Design review: a nanobody against the energy transducer TonB of a Gemmatimonadota bacterium

Target, TonB (possibly one domain of it): MWDQDIEGQTLLRVRVNDVGRVDDVEIMQSSGHPALDTAAVRGARSLRFEPARRNGKRIEVWAQVPVEFSKQAQPGGGDRY
Starting nanobody: QVQLQESGGGLVQAGGSLRLSCATSTHISSRYVFAWFRQAPGKEREFVAVLRVRTGRTDYANSVKNRFTISRDNAKNTVYLQMNSLKPEDTAVYYCAARERGSGFQFLTNFDNWGQGTQVTVSS

Predicted starting complex, target first:
Amino acid sequence: MWDQDIEGQTLLRVRVNDVGRVDDVEIMQSSGHPALDTAAVRGARSLRFEPARRNGKRIEVWAQVPVEFSKQAQPGGGDRY
Amino acid sequence: QVQLQESGGGLVQAGGSLRLSCATSTHISSRYVFAWFRQAPGKEREFVAVLRVRTGRTDYANSVKNRFTISRDNAKNTVYLQMNSLKPEDTAVYYCAARERGSGFQFLTNFDNWGQGTQVTVSS
């Protein structure tokens, strides 16, 4: 009974510190799937960004990050453009 | 790489509607994910909507759900944001962005291509 497609999006906001690392993560919108949300938060802590700057000085900012999960790609995933 | 140009912004009364356009320099391929973001002065850039070309699936920020609709017209190589029931808090510069889709679990950061932005101002 687990053949239903599990797809979704978690919307996060992440606080990017002045060295480009994530030091806080908030779920803004749940995907409706706790496992996806948990994985999104965990993975977000490993993201790296270019530090934001204001007047040449590195600053801390929030960034909103959609995180998507899609079921495995169908066979035939070669590029037939 | 795809180039993007937004248009359709302007001044509108609260409760009004606008449609933003995002012209793309190339065919709207199933390889792309298109999104709208917005930013008001002194505020963080906010996610607004995303369209996944391959599946047609869309998602929205809760603040705009049921008021905004992202869509596309392949013949015109254009992605749209229809904005209804506009509120003063929707005032912002709106940006169209594109990136190639991946598979599995994806953080939609680092959109490769951004437009220049179009101003939307909603007066009360």

Structures and binding effects alike are computed predictions here; nothing has been measured. Residues are counted sequentially along each chain, not by an antibody numbering scheme.

The site on TonB combines a strand running from Gln64 to Phe69, a helix face at Ala39, Ala40, Gly43 and Ala44, and nearby loops. Much of it is nonpolar, but target Glu7, Glu68, Arg13 and Arg54 add charge around it. In the starting model, the nanobody's CDR3 lies along the strand: the backbones of binder Gln106 and Leu108 pair with those of target Glu68 and Pro66. Binder Phe105 sits against Leu36, Ala39, Ala40, Val67 and Phe69 of the target, and binder Phe107 against Ala40, Gly43, Ala44, Leu47, Val65 and Val67. CDR2 contributes Arg52, which forms a salt bridge with target Glu68, while framework Glu44 forms one with target Arg13. Each variant below is compared with the current lead, which at first is this starting design.

1. This variant carries three mutations: Asp59 to Asn in CDR2, and Gly104 to Tyr and Phe105 to Leu in CDR3. Asp59 rests on target Gln9, Gly104 only grazes Glu68, Phe69 and Ser70, and Phe105 covers its nonpolar patch. When the three are introduced into the current lead, predicted binding holds steady, and the lead stays as it is. Asn59 keeps the Gln9 contact. Tyr104 hydrogen-bonds to the backbone of target Ile6, pairs backbone to backbone with Ser70 and covers Phe69, while Leu105 keeps only Val67 and Phe69. The larger residue at 104 may offset the smaller one at 105.

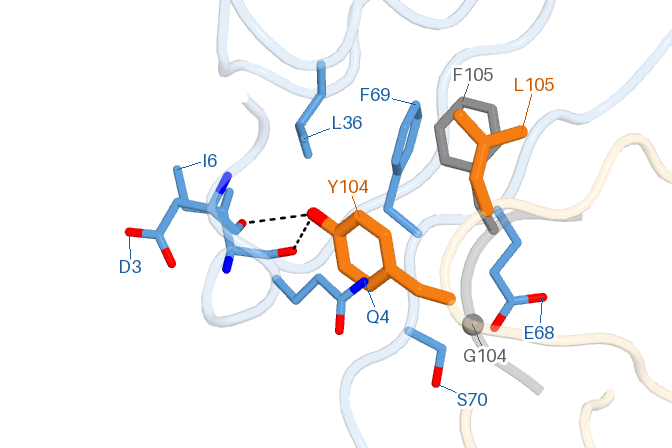
Gly104 to Tyr and Phe105 to Leu, with the old side chains in gray, the new ones in orange and target residues including Ile6, Phe69 and Ser70 in blue. Each close-up shows one of several predicted models, with close polar atoms joined by dashes; the description keeps to bonds found in a majority of the models.

2. Here the mutations are Arg101 to Leu and Phe105 to Leu, both in CDR3. Arg101 has no steady contact with the target; Phe105 has the patch described above. The annotation reads: probably a much better binder. This variant becomes the current lead. Leu101 now rests on target Glu68, and Leu105 touches Ala39, Val67 and Phe69. Elsewhere, binder Phe37 meets target Pro66, and binder Arg57 gains a salt bridge with target Glu7. Leucine may put position 101 to use where arginine found no partner, but the two mutations cannot be credited separately.

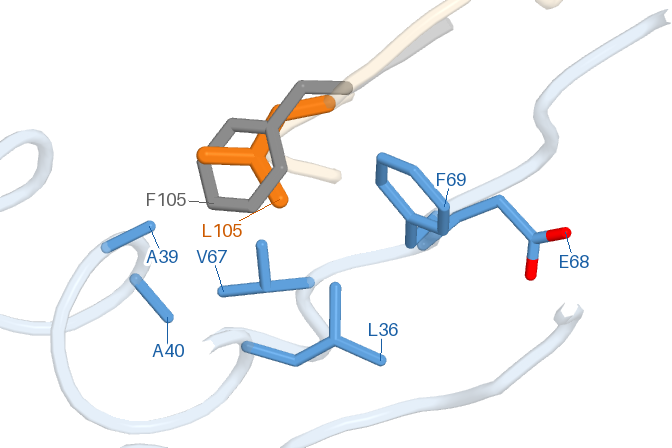
Phe105 to Leu beside target residues Leu36, Ala39, Ala40, Val67, Glu68 and Phe69.

3. The next mutations are Val50 to Ser in CDR2 and Gly104 to Ala in CDR3. Val50 only brushes target Gln9, and Gly104 pairs through its backbone with target Ser70. The outcome is a predicted loss of binding, plain in size, so the current lead stands. Ser50 gains a hydrogen bond to Gln9, but Ala104 has no steady contact. The pose shifts, costing Leu101 its place on target Glu68 and Leu105 its place on Val67. The lost CDR3 contacts probably outweigh one added polar contact.

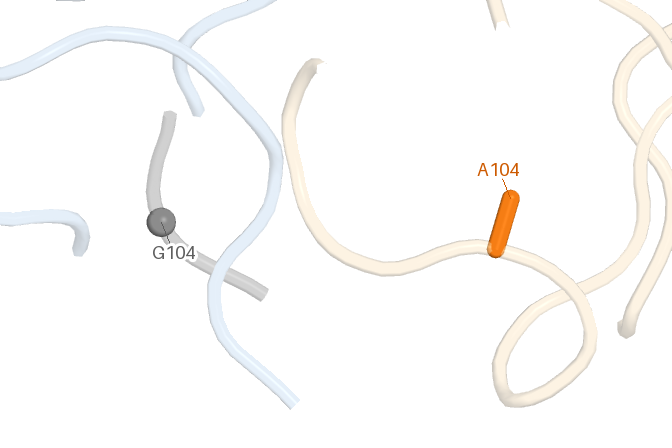
Gly104 to Ala, with the old binder laid onto the new pose and no target residue close enough to be drawn.

4. This variant pairs Ser103 to Leu with Gly104 to Phe. Ser103 lightly touches target Ser70, and Gly104 makes the backbone pairing with that same residue. When both mutations enter the current lead, predicted binding declines sharply, and the lead is kept. Phe104 retains the backbone pairing, but Leu103 has no steady contact. Binder Glu46 also leaves target Gln64, and Leu101 leaves target Glu68. These modest changes do not explain so large a drop.

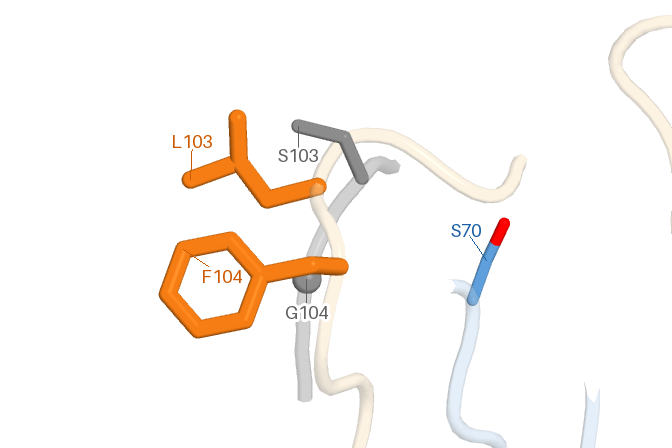
Ser103 to Leu and Gly104 to Phe near target Ser70.

5. Leu105 to Gln and Gln106 to Pro are tested together. Leu105 covers target Ala39, Val67 and Phe69, and Gln106 pairs backbone to backbone with target Glu68. The annotation reads: probably a far worse binder. The lead does not change. The model gives no trustworthy placement for this variant, so its new contacts cannot be read. Polar glutamine probably suits the nonpolar patch poorly, though proline's share of the loss is unknown.

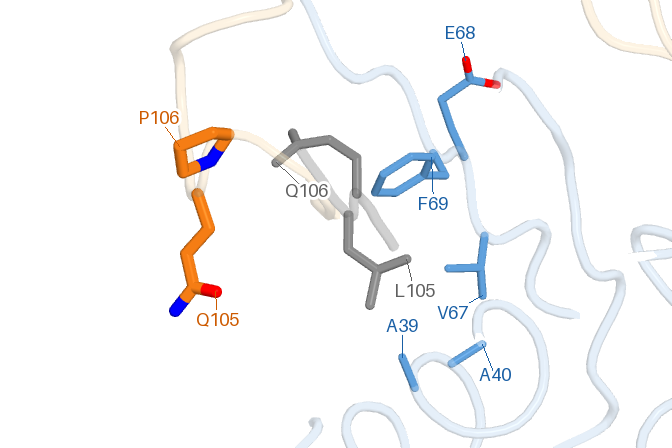
Leu105 to Gln and Gln106 to Pro, with the variant laid onto the earlier design's pose near target Ala39, Ala40, Val67, Glu68 and Phe69.

6. The mutations are Arg57 to Lys in CDR2 and Leu105 to Phe in CDR3. Arg57 holds a salt bridge with target Glu7, and Leu105 covers Ala39, Val67 and Phe69. The outcome is a predicted gain in binding, and this variant becomes the current lead. Lys57 rests on target Gln9 instead, and Phe105 reaches Leu36, Ala39, Ala40 and Phe69. The pose shifts: binder Glu44 trades its salt bridge with target Arg13 for one with target Arg54, and binder Lys43 also contacts that arginine. The exchange preserves a pairing of opposite charges, but the gain cannot be assigned to either mutation.

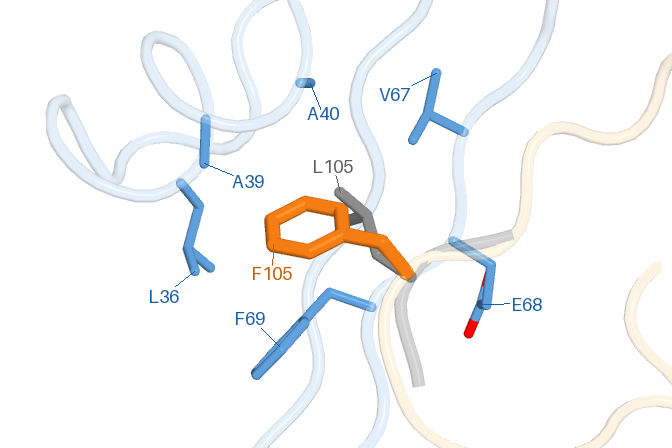
Leu105 to Phe beside target residues Leu36, Ala39, Ala40, Val67, Glu68 and Phe69.

7. Two CDR3 mutations follow, Ser103 to Gly and Thr109 to Ile. Ser103 sits on target Gln72 and Ala73, and Thr109 on Phe49 and Val65. When they are introduced into the current lead, predicted binding is about unchanged, and the lead stays in place. Gly103 makes only light contact, while Ile109 adds Leu47 to the residues threonine already touched. Binder Leu108 gains target Glu68, and Phe107 loses Ala40. Isoleucine's larger nonpolar side chain may offset what is lost at 103.

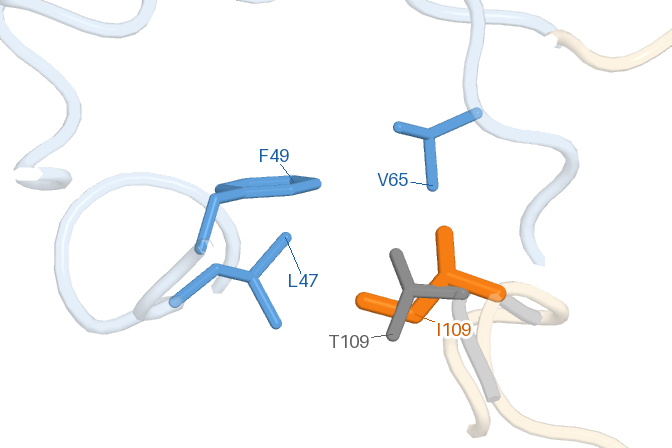
Thr109 to Ile beside target residues Leu47, Phe49 and Val65.

8. This variant combines Gly104 to Ala with Gln106 to Arg. Both original residues pair through their backbones with the target strand and the loop after it, Gly104 with Ser70 and Gln106 with Glu68. The annotation reads: probably a far worse binder. The current lead remains. No dependable pose emerges, so the fate of the two pairings is unclear. Arginine's charge is opposite to that of target Glu68, so simple charge repulsion there does not explain the result.

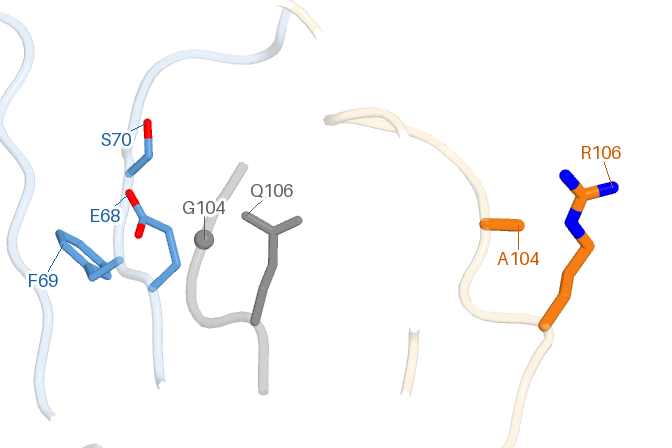
Gly104 to Ala and Gln106 to Arg, with the variant laid onto the earlier design's pose near target Glu68, Phe69 and Ser70.

9. The mutations are Arg54 to Glu in CDR2 and Phe105 to Tyr in CDR3. Binder Arg54 forms a salt bridge with target Glu7, and Phe105 covers Leu36, Ala39, Ala40 and Phe69. The outcome is a large predicted loss of binding, and the lead is unchanged. The placement is too uncertain to give new contacts. Glu54 would probably set like charge against target Glu7, though the effect of Tyr105 cannot be separated from it.

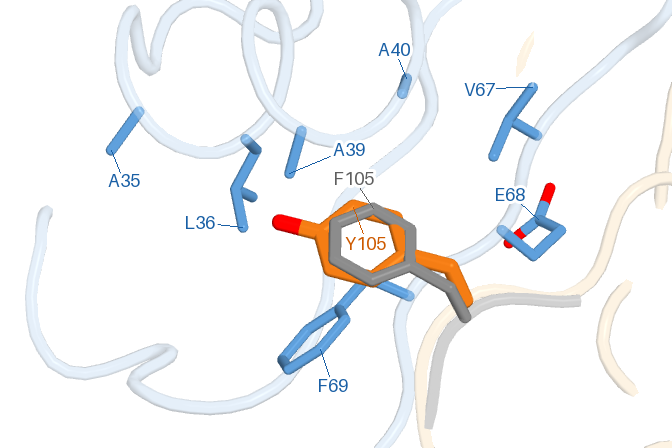
Phe105 to Tyr beside target residues including Leu36, Ala39, Ala40, Val67 and Phe69.

10. Gly102 to Ser and Phe105 to Pro are introduced together. Gly102 lightly touches target Ser70, Gln72 and Ala73, and Phe105 covers the helix and strand patch. With both in the current lead, predicted binding falls steeply, and the lead is retained. Ser102 grazes only Ser70, and Pro105 touches only Phe69. The pose shifts, returning binder Glu44 from target Arg54 to target Arg13. Proline is smaller than phenylalanine and probably covers too little of the patch.

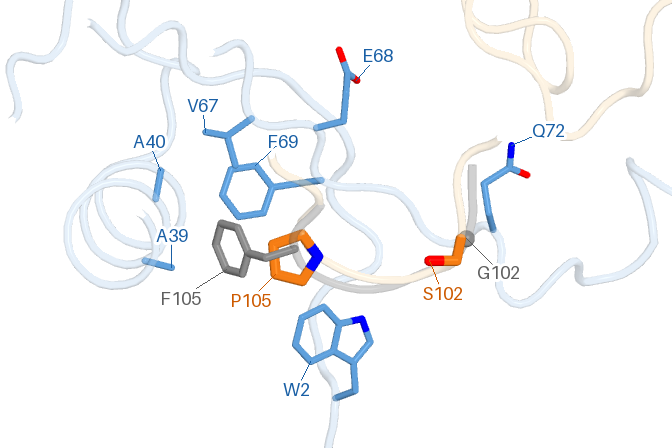
Gly102 to Ser and Phe105 to Pro near target residues including Ala39, Ala40, Val67, Phe69 and Gln72.

11. Three mutations come together: Thr55 to Tyr in CDR2, and Phe105 to Leu and Thr109 to Ile in CDR3. Thr55 has no steady contact, Phe105 covers Leu36, Ala39, Ala40 and Phe69, and Thr109 sits on Phe49 and Val65. The annotation reads: probably a better binder. This variant becomes the current lead. Tyr55 hydrogen-bonds to target Glu7 and rests against it, Leu105 keeps Ala40 and Phe69, and Ile109 adds Leu47. Binder Arg52 gains a hydrogen bond to the backbone of target Val67, while binder Arg54 loses its salt bridge with Glu7. Tyrosine's size and polarity may give position 55 a useful role, but the credit is shared.

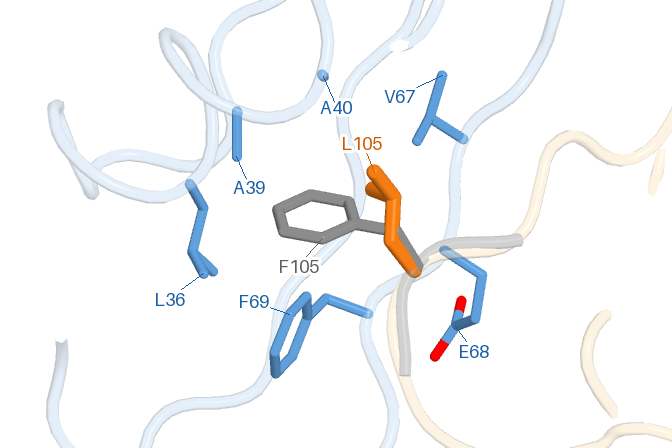
Phe105 to Leu beside target residues Leu36, Ala39, Ala40, Val67, Glu68 and Phe69.

12. The mutations are Ser103 to Asp and Ile109 to Leu. Ser103 sits on target Gln72, and Ile109 on Leu47, Phe49 and Val65. The outcome is a large predicted loss of binding, so the lead holds. Asp103 stays on Gln72 and adds a hydrogen bond to its backbone, whereas Leu109 gives up Leu47. Binder Arg54 even recovers its salt bridge with target Glu7. The contacts do not account for the size of the loss.

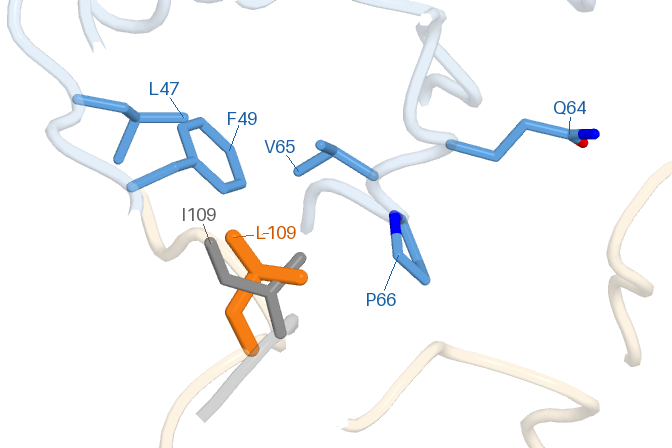
Ile109 to Leu beside target residues Leu47, Phe49, Gln64, Val65 and Pro66.

13. This variant changes Tyr55 to Gln and Lys57 to Tyr in CDR2, and Ser103 to Leu in CDR3. Tyr55 hydrogen-bonds to target Glu7, Lys57 rests on Gln9, and Ser103 sits on Gln72. When the three enter the current lead, predicted binding drops sharply, and the lead is kept. The modelled pose is not reliable enough to show what replaces those contacts. Glutamine lacks tyrosine's ring and may cover Glu7 less well, but that is only one of three changes.

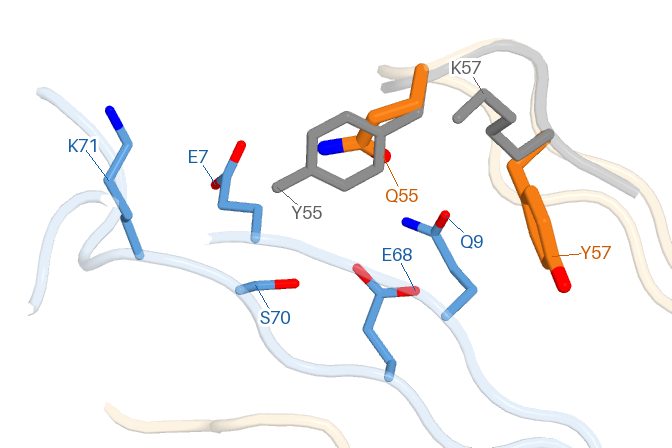
Tyr55 to Gln and Lys57 to Tyr, with the variant laid onto the earlier design's pose near target Glu7, Gln9, Glu68, Ser70 and Lys71.

14. Val50 to Ala, Tyr55 to Arg and Glu100 to Trp are combined. Val50 rests on target Pro66, Tyr55 engages Glu7, and Glu100 has no steady contact. The annotation reads: probably a far worse binder. The lead is unchanged. Arg55 forms a salt bridge with Glu7, but Ala50 only grazes Gln9 and Glu68, and Trp100 finds no steady partner. As the pose shifts, binder Arg52 loses Gln9 and the backbone of Val67. Alanine's smaller side chain may contribute by giving up Pro66.

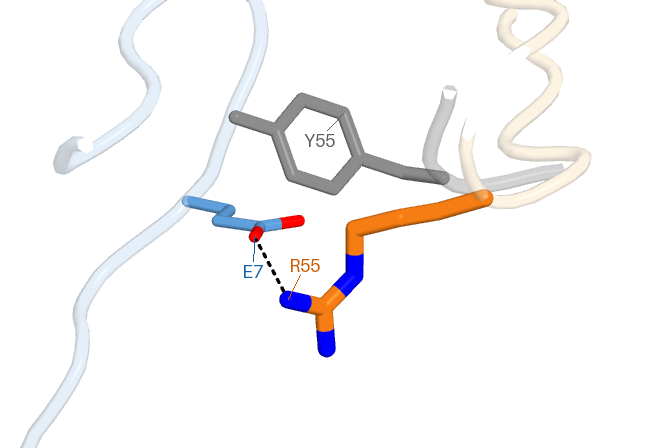
Tyr55 to Arg near target Glu7, with the old binder laid onto the new pose.

15. The mutations are Asp59 to Glu, Leu101 to Thr and Phe107 to Tyr. Asp59 lightly touches target Gln9, Leu11 and Gln29, Leu101 rests on Glu68, and Phe107 fills the pocket formed by Gly43, Ala44, Leu47, Val65 and Val67. The outcome is a large predicted loss of binding, and the current lead stays. Tyr107 keeps the pocket, adds Ala40 and hydrogen-bonds to the backbones of Ala40 and Ala44. Glu59 rests on Gln9, but Thr101 barely reaches Glu68, and binder Glu44 loses its salt bridge with target Arg54. Threonine's shorter side chain may explain part of the loss.

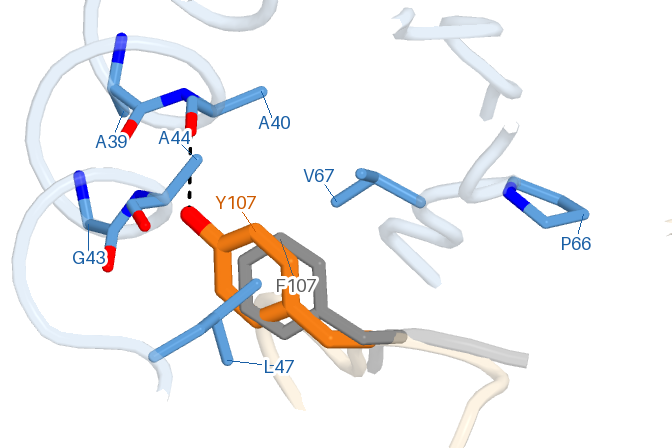
Phe107 to Tyr beside target residues including Ala40, Gly43, Ala44, Leu47 and Val67.

16. Tyr55 to His, Asp59 to Gly and Leu101 to Glu are tested together. Tyr55 engages target Glu7, Asp59 makes light contacts around Gln9, and Leu101 rests on Glu68. With all three in the current lead, predicted binding declines greatly, and the lead is retained. His55 and Glu101 have no steady contact, and Gly59 barely touches Gln9. The pose shifts, and binder Val50 leaves target Pro66. Glu101 probably suffers from like charge near Glu68.

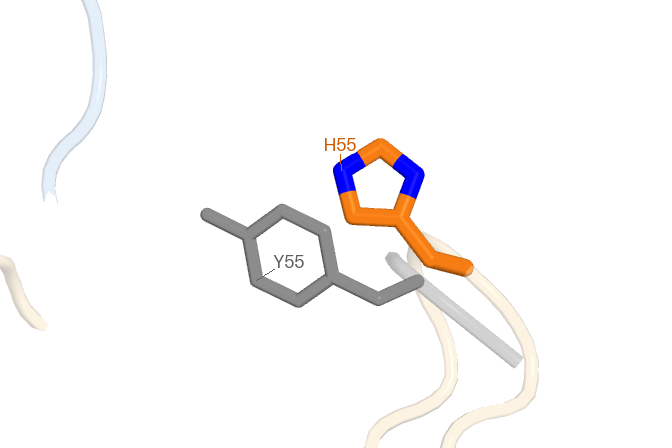
Tyr55 to His, with the old binder laid onto the new pose and no target residue close enough to be drawn.

17. This variant joins Tyr55 to Phe, Gly104 to Asp and Phe107 to Trp. Tyr55 hydrogen-bonds to target Glu7, Gly104 pairs through its backbone with Ser70, and Phe107 fills its nonpolar pocket. The annotation reads: probably a far worse binder. The lead does not move. The model cannot place the variant securely, so no new contacts can be claimed. Tryptophan may be too large for the pocket, but the other two mutations could matter as much.

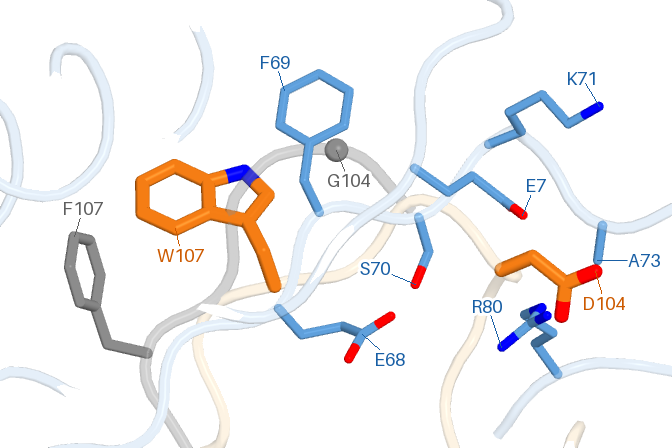
Tyr55 to Phe is not shown here, only Gly104 to Asp and Phe107 to Trp, with the variant laid onto the earlier design's pose near target residues including Glu68, Phe69 and Ser70.

18. The mutations are Lys57 to Arg and Leu105 to Phe. Lys57 rests on target Gln9, and Leu105 covers Ala40 and Phe69. The outcome is a predicted loss of binding, plain rather than large, and the current lead stands. Arg57 contacts Gln9, hydrogen-bonds to it and forms a salt bridge with Glu68, while Phe105 adds Leu36 and Ala39. The variant thus gains contacts yet is expected to bind less well, which the contacts do not explain.

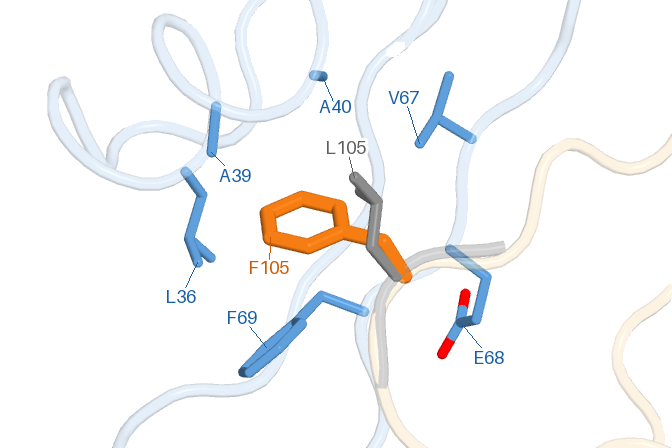
Leu105 to Phe beside target residues Leu36, Ala39, Ala40, Val67, Glu68 and Phe69.

The best design overall is variant 11, predicted to bind far better than the starting nanobody. It differs from the start by Thr55 to Tyr, Arg57 to Lys, Arg101 to Leu, Phe105 to Leu and Thr109 to Ile.

Final design: QVQLQESGGGLVQAGGSLRLSCATSTHISSRYVFAWFRQAPGKEREFVAVLRVRYGKTDYANSVKNRFTISRDNAKNTVYLQMNSLKPEDTAVYYCAARELGSGLQFLINFDNWGQGTQVTVSS

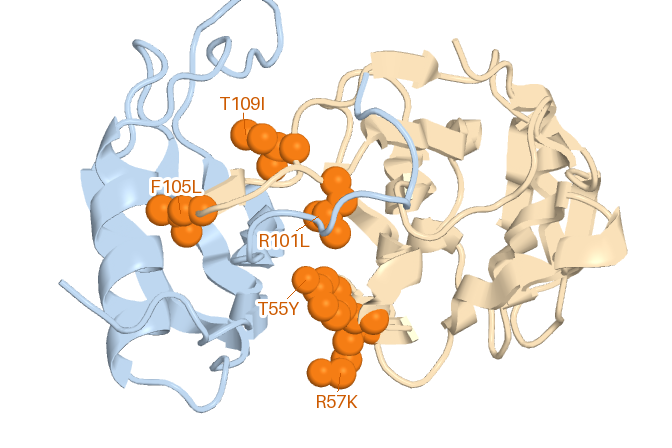
The whole final complex, with the target in pale blue, the binder in pale orange and the side chains that differ from the start as orange spheres.

What this target wants, as far as the predictions go, is a CDR3 that lies along the strand and presents nonpolar side chains. Position 107 favors phenylalanine in the pocket between helix and strand; tyrosine and tryptophan both appear only in variants with large predicted losses. Position 105 accepts leucine or phenylalanine, and which one fares better depends on the accompanying mutations. Glutamine, tyrosine and proline there all come with large losses. At 109, isoleucine does well, threonine is workable, and leucine appears only in a losing pair. At 101, leucine is favored over the threonine and glutamate tried later, and a negative charge facing target Glu68 looks unwise.

The backbone pairings of Gly104 and Gln106 deserve protection. No replacement at either position is carried forward, although Tyr104 appears in a variant that holds steady. Ser103 is best left alone: glycine there is part of a neutral pair, while leucine and aspartate accompany large losses.

In CDR2, the predictions favor tyrosine at 55, facing target Glu7, and lysine at 57, beside Gln9. Valine at 50 is safer than serine or alanine. Arg52 and framework Glu44 supply charges opposite to target Glu68 and Arg54. Reversing the charge of binder Arg54, near target Glu7, is a risk. Because every variant combines mutations, these remain preferences for whole combinations, and testing the mutations singly would show which ones matter. A longer list of contacts is not a reliable guide by itself, as variants 15 and 18 show.